# Replacing residues in a nanobody against thioredoxin

The target was bacterial thioredoxin: MSDKAVELNDDNFEESIKSGKVVLVDFWAEWCGPCKMLTPIIDELAKDFEGKAIISKVNVDNSPNIAQKYSIRSIPSILFFKDGNVEEQMVGVVPKEEITKTINDLM

The starting nanobody, numbered sequentially along its chain: EVQLVESGGGLVQAGGSLRLFCAASGFTLGNSIIAWLRQAPGKRREWVALIDKDGSTKYADSVKDRFTISRDNAKNTVSLQMNSLKPEDTAIYFCARLDDSGELLWGQGTQVTVSS

Predicted complex (target, then binder):
């Protein structure tokens, strides 16, 4: 799991996605091998976008109601939020360049 | 129709053992990643054991050396052998599958109660 990404849960999720910044949310689980392949990419993005976008994660085991609200049926899944709305979604392990382009396009 | 069905739960004295089974119906487990998770009363769900595509296994620190996950592809099942049980192991135990496309499938759970 990413140590640099902001952990979101029931306590802070709604506040974060309505922050006014682009918010990336990585949906993951501890036992998900492919999710761990995405971790170094998420860590790099958290450094790259510090102060510019919120790079975050949600553990689907710990916060199942958030995963259900956004119909997360596969992991890893990445949602991109702007002003509380889902603007884009990616499923599976995707290249950093594609994620970076999407964040920049939404900013 | 695809589903996972857990069995083998029950009441056991501390220090005792139980073996849980996770049976796949409507699909073949094959090389899917299979995990056991548990949810104790008032707690969030936590993973406890997994068996990866290549047969390698990993365990949460709280159950390491006491629990063993095994796959039996001939029976289309995964099992969890739980030894040296403690009252803190009391929980509903769920099996879950992650397939090659990243799809999650959950079982309904089986209750394990460890009395002191």
């Amino acid at each position: 799991m990413s140590d640099k990404a902001v952990e979101l849960n029931d306590d802070n999720f709604e506040e974060s996605i309505k922050s006014g910044k682009v918010v990336l949310v990585d949906f993951w689980a501890e036992w998900c091998g492919p999710c761990k392949m995405l971790t170094p990419i998420i860590d790099e993005l958290a450094k790259d976008f510090e102060g510019k976008a919120i790079i975050s994660k949600v553990n689907v085991d710990n916060s199942p109601n958030i995963a259900q609200k956004y119909s997360i049926r596969s992991i890893p899944s990445i949602l991109f939020f702007k002003d509380g709305n889902v603007e884009e979604q990616m499923v599976g392990v995707v290249p950093k360049e594609e994620i970076t382009k999407t964040i920049n396009d939404l900013m | 129709e695809v589903q996972l069905v857990e069995s083998g739960g029950g009441l056991v004295q501390a220090g005792g053992s139980l073996r849980l089974f996770c049976a796949a119906s409507g699909f073949t487990l094959g090389n899917s990643i299979i995990a056991w998770l548990r949810q104790a009363p008032g707690k969030r769900r936590e993973w406890v054991a997994l068996i990866d595509k290549d047969g390698s296994t990993k365990y949460a620190d709280s159950v390491k050396d006491r629990f063993t996950i095994s796959r039996d592809n001939a029976k289309n099942t995964v099992s969890l052998q739980m030894n040296s049980l403690k009252p803190e192991d009391t929980a509903i135990y769920f099996c879950a599958r992650l397939d090659d496309s990243g799809e999650l499938l959950w079982g309904q759970g089986t209750q394990v109660t460890v009395s002191s």

All structures and binding outcomes here were predicted by computer, not measured.

## 1. A96I

A96I was predicted to impair binding severely. In the starting design, which served as the baseline, A96 in CDR3 rested against the target's W31. With isoleucine there, the complex could not be modelled with confidence. Alanine carries only a methyl group, so a branched side chain may have needed more room than the tryptophan left.

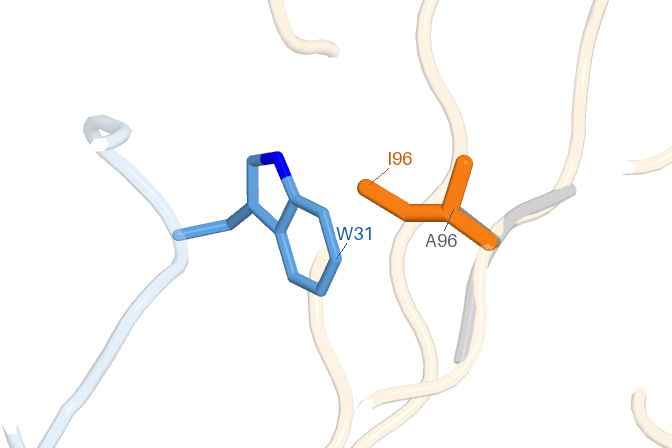
A96I overlaid on the baseline pose near target W31, with the old side chain in gray, the new one in orange and the target in blue. Only one of the repeated predictions is pictured each time, with dashes for its possible hydrogen bonds; the text counts only contacts that most of the models share.

## 2. R97W

Given R97W, the candidate was expected to fall short of the baseline in binding thioredoxin. R97, also in CDR3, only grazed target W31, and the tryptophan version had no reliable binding pose. So faint a contact does not explain the loss, though arginine may have helped shape the binder's own loop.

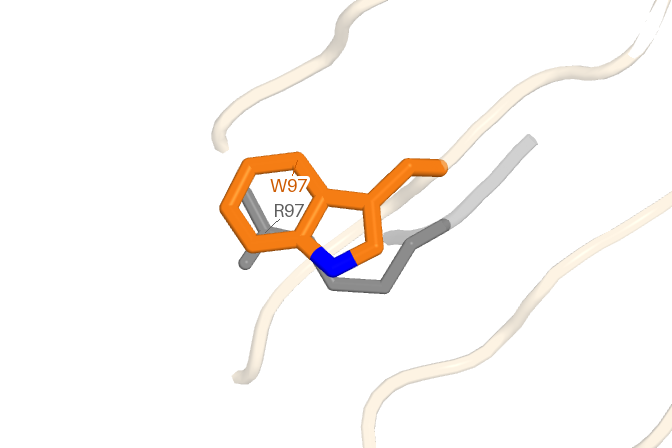
R97W in close-up, with no target residue near enough to draw.

## 3. L104P

L104P came out far looser than the baseline in the predictions. In CDR3, L104 lay against target W31 and I75, while its backbone hydrogen-bonded to that of target R73. The proline candidate found no convincing placement. Proline gives up leucine's hydrophobic reach, restricts the backbone and lacks an amide hydrogen, any of which could have disturbed this arrangement.

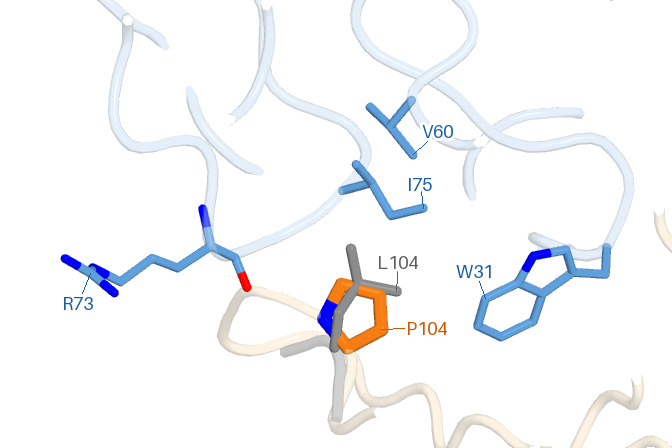
L104P overlaid on the baseline pose, with target W31, V60, R73 and I75.

## 4. G102D

Within the binder, G102D decreased the predicted affinity. G102 in CDR3 had formed a backbone-to-backbone hydrogen bond with target I75, whereas the aspartate candidate's position on the target was uncertain. Glycine permits close approaches and unusual backbone angles, and adding a side chain may have interfered with either.

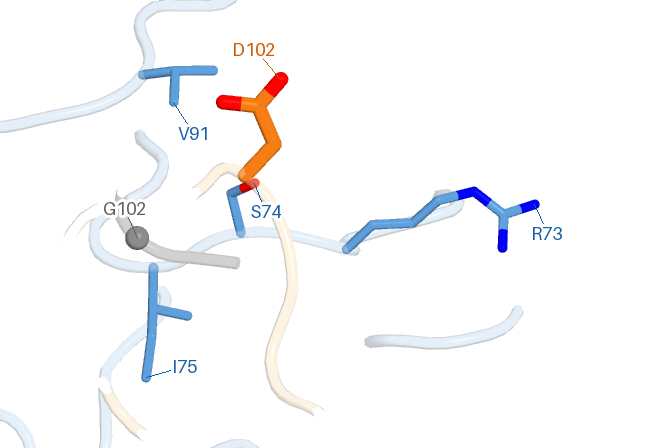
G102D overlaid on the baseline pose, with target R73, S74, I75 and V91.

## 5. G102L

G102L was predicted to weaken binding. Again the glycine that bonded to target I75 was gone, and again no trustworthy pose emerged. Since both a charged and a hydrophobic replacement fared poorly, the likelier problem was having a sizeable side chain here at all.

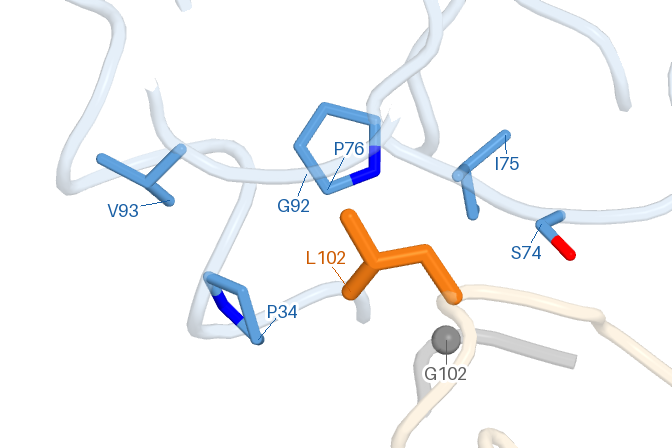
G102L overlaid on the baseline pose, with target P34, S74, I75, P76, G92 and V93.

## 6. L29I

With L29I, the candidate was expected to surpass the baseline in binding. This CDR1 position made no consistent contact with thioredoxin as either leucine or isoleucine, so the contacts leave the gain unexplained. Moving the side chain's branch closer to the backbone might have settled the loop differently. L29I was carried forward into the new baseline.

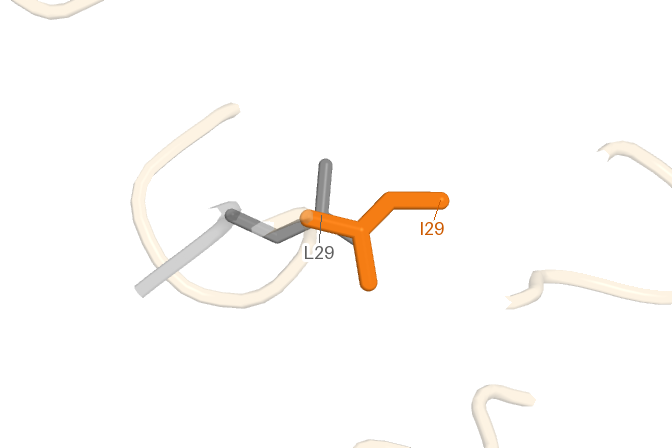
L29I in close-up, with no target residue within drawing range.

## 7. L98I

L98I was about level with the baseline in modelled binding. Leucine at this CDR3 position nestled against target W31, C32 and I75, and isoleucine did the same. The binder's W106 also picked up a contact with W31, to no evident benefit. The patch apparently accepted either of these similarly sized hydrophobic side chains, and the baseline kept leucine.

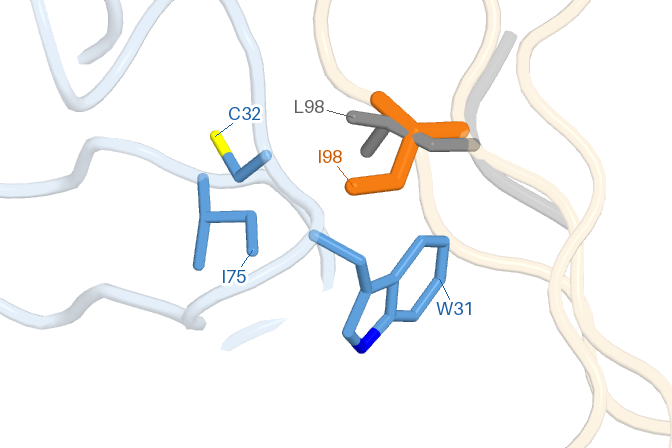
L98I beside target W31, C32 and I75.

## 8. R97K

The R97K replacement sharply lowered the binder's computed affinity. Arginine had only brushed target W31, yet the lysine candidate could not be docked dependably. Positive charge alone was evidently not enough. Arginine's flat guanidinium group, with its many hydrogen-bonding options, may have mattered in a way the target contacts did not reveal.

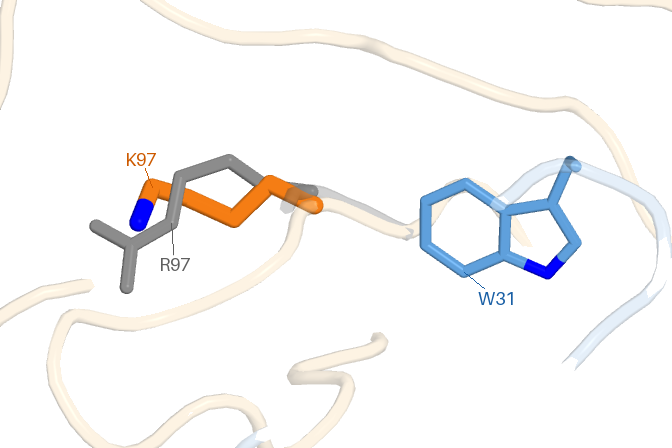
R97K overlaid on the baseline pose near target W31.

## 9. L50F

L50F was predicted to improve binding by a wide margin. Both leucine and phenylalanine at this CDR2 position touched target W31, but phenylalanine offered a broad aromatic face, plausibly a better partner for tryptophan's flat ring.

Contacts shifted in the binder's framework too. L37 and W47 lost touch with W31, while R45 gained a hydrogen bond to the backbone of target D61 and used its own backbone to bond with target N62. The gain may therefore have reflected a reseating of the nanobody as well as the ring itself. L50F joined L29I in the baseline.

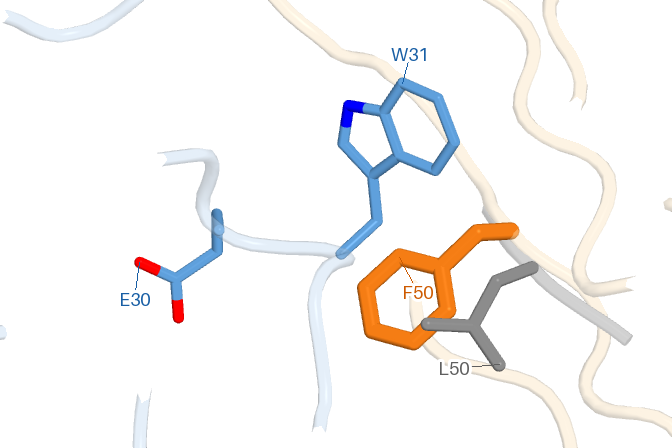
L50F beside target E30 and W31.

## 10. I33M

Given I33M, the candidate was expected to bind less well than the baseline. I33 in CDR1 had only skimmed target W31 and G33, whereas methionine made fuller contact with W31. That extra contact did not pay off, perhaps because a flexible side chain supported the loop less well than branched isoleucine.

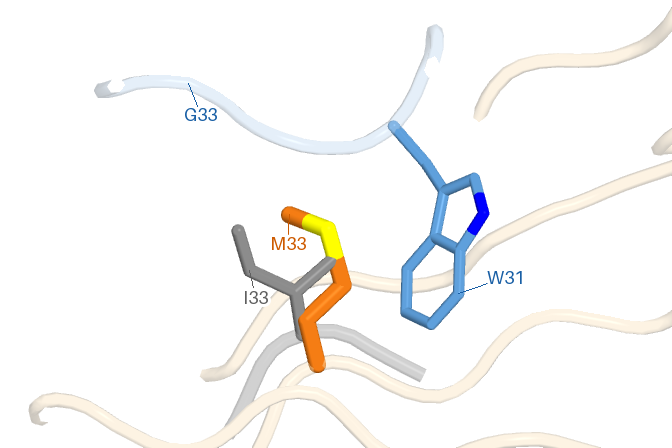
I33M beside target W31 and G33.

## 11. I34A

I34A was modelled as looser than the baseline. Neither residue at this CDR1 position kept any contact with the target, so the interface offers no direct explanation. This part of a nanobody usually points into its core, where trimming isoleucine to alanine could have left a cavity.

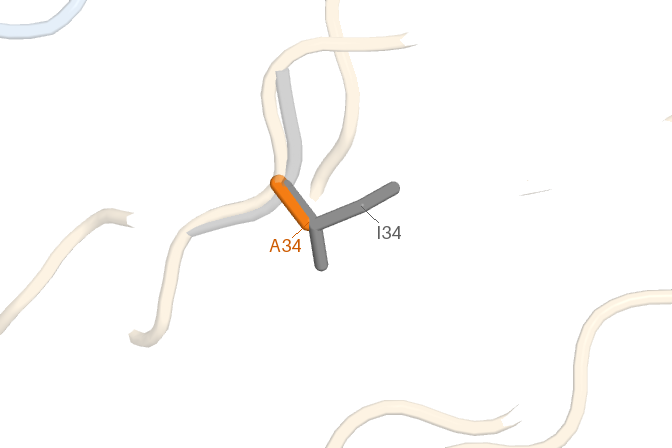
I34A in close-up, with no target residue close enough to show.

## 12. L104Y

In the binder's CDR3, L104Y greatly reduced the predicted affinity. Leucine's contacts with target W31 and I75, and its backbone bond to R73, gave way to an uncertain pose. Tyrosine can make the same backbone bonds as leucine, so its bulky, hydroxyl-tipped ring was probably a poor fit for the site.

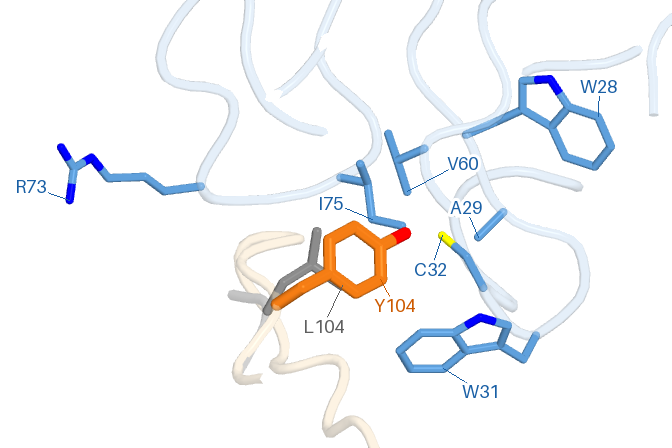
L104Y overlaid on the baseline pose, with target W28, A29, W31, C32, V60, R73 and I75.

## 13. L104S

L104S was predicted to damage binding badly, and no credible complex was obtained. Small, polar serine was unlikely to cover target W31 and I75 as leucine had. Together with proline and tyrosine, it suggested that this position depended on leucine's particular size and hydrophobic shape, which may also have held the backbone in place against target R73.

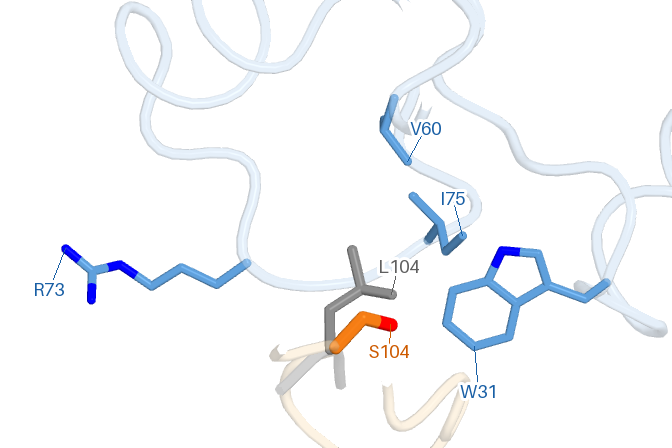
L104S overlaid on the baseline pose, with target W31, V60, R73 and I75.

## 14. A35M

With A35M, the candidate was expected to fall far below the baseline in binding. A35 in CDR1 had sat directly against target W31, and the methionine version had no well-defined pose. As at binder position 96, a small residue seemed to leave space that the target's tryptophan needed.

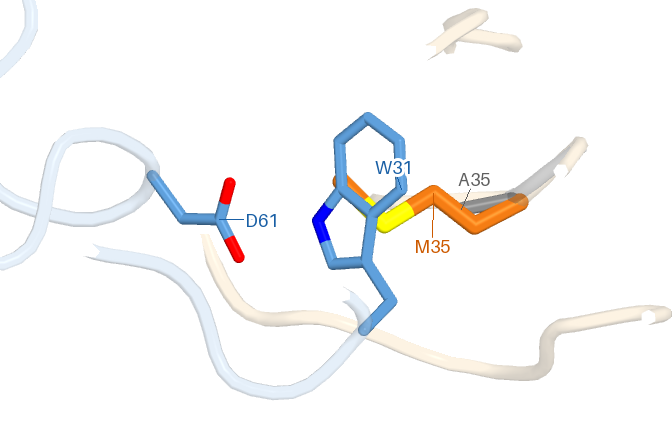
A35M overlaid on the baseline pose, with target W31 and D61.

## 15. L98R

L98R was computed to be much looser than the baseline. Leucine had covered target W31, C32 and I75, but with arginine the binding arrangement became doubtful. Isoleucine had been tolerated here, which suggested that this nonpolar patch accepted a change in branching but not a long, charged side chain.

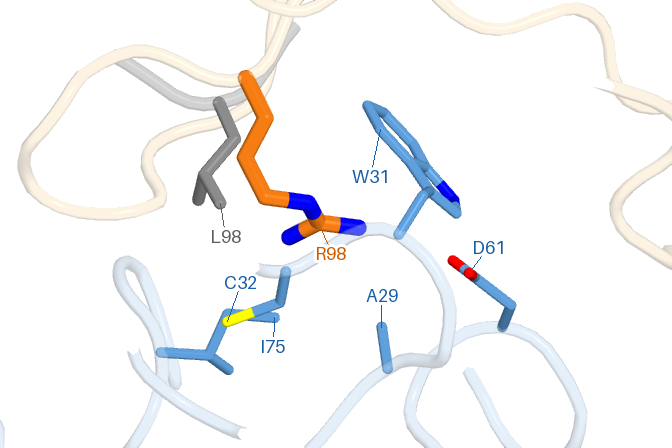
L98R with target A29, W31, C32, D61 and I75.

## 16. R97Y

The R97Y replacement decreased the binder's modelled affinity. Tyrosine grazed target W31 just as arginine had, so the contacts did not account for the drop. With tryptophan, lysine and tyrosine all predicted to be weaker, arginine may have had a structural role that none could fill.

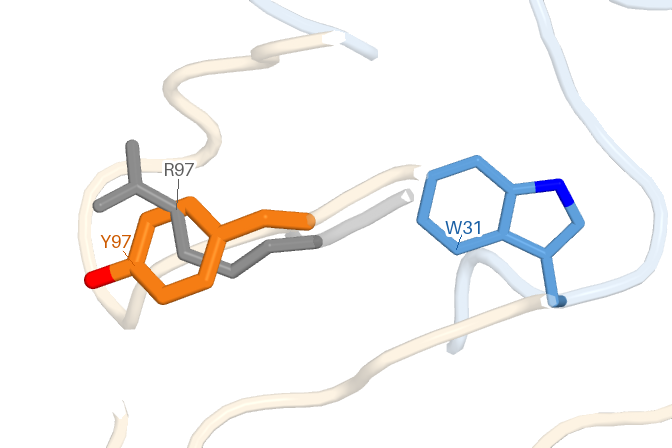
R97Y near target W31.

## What the predictions favor against thioredoxin

The best design carried L29I and L50F, and was predicted to bind far better than the start, with a confidently modelled interface.

Its sequence was: EVQLVESGGGLVQAGGSLRLFCAASGFTIGNSIIAWLRQAPGKRREWVAFIDKDGSTKYADSVKDRFTISRDNAKNTVSLQMNSLKPEDTAIYFCARLDDSGELLWGQGTQVTVSS

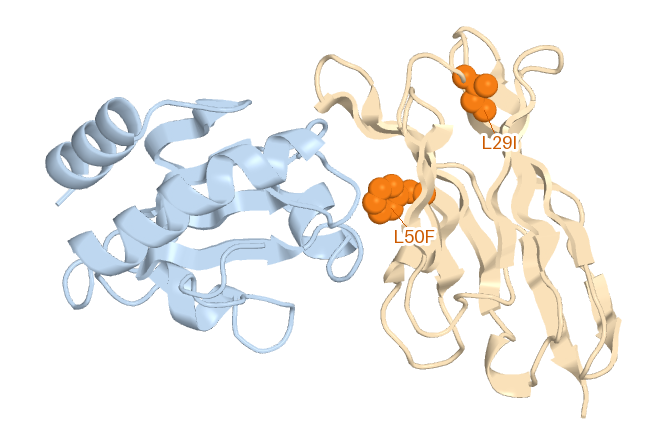
The whole final complex, with thioredoxin in pale blue, the nanobody in pale orange and the side chains changed by L29I and L50F as orange spheres.

The interface centered on target W31, surrounded by the binder's A35, F50, A96, L98 and L104. The predictions favored small side chains at 35 and 96, an aromatic ring at 50, leucine or isoleucine at 98, and leucine at 104. L98 and L104 also reached target I75, while G102 and L104 made backbone hydrogen bonds to target I75 and R73, respectively. Glycine was preferred at 102.

The binder's framework supplied a more polar edge. R44 touched target N9 and N62 and formed a salt bridge with D11, while R45 hydrogen-bonded to D61 and N62 and lay against P64. L37 met target D61, and W47 met E30. Binder K58 remained near target K36, a potentially unfavorable pairing of like charges. None of these framework positions, nor K58, was varied, so their best side chains remain unknown.

Among binder residues with little or no target contact, the predictions favored isoleucine at 29, 33 and 34, and arginine at 97. They argued against replacing those, crowding W31 from 35 or 96, putting arginine at 98, adding bulk at 102, or trading L104 for a rigid, bulky or small polar residue.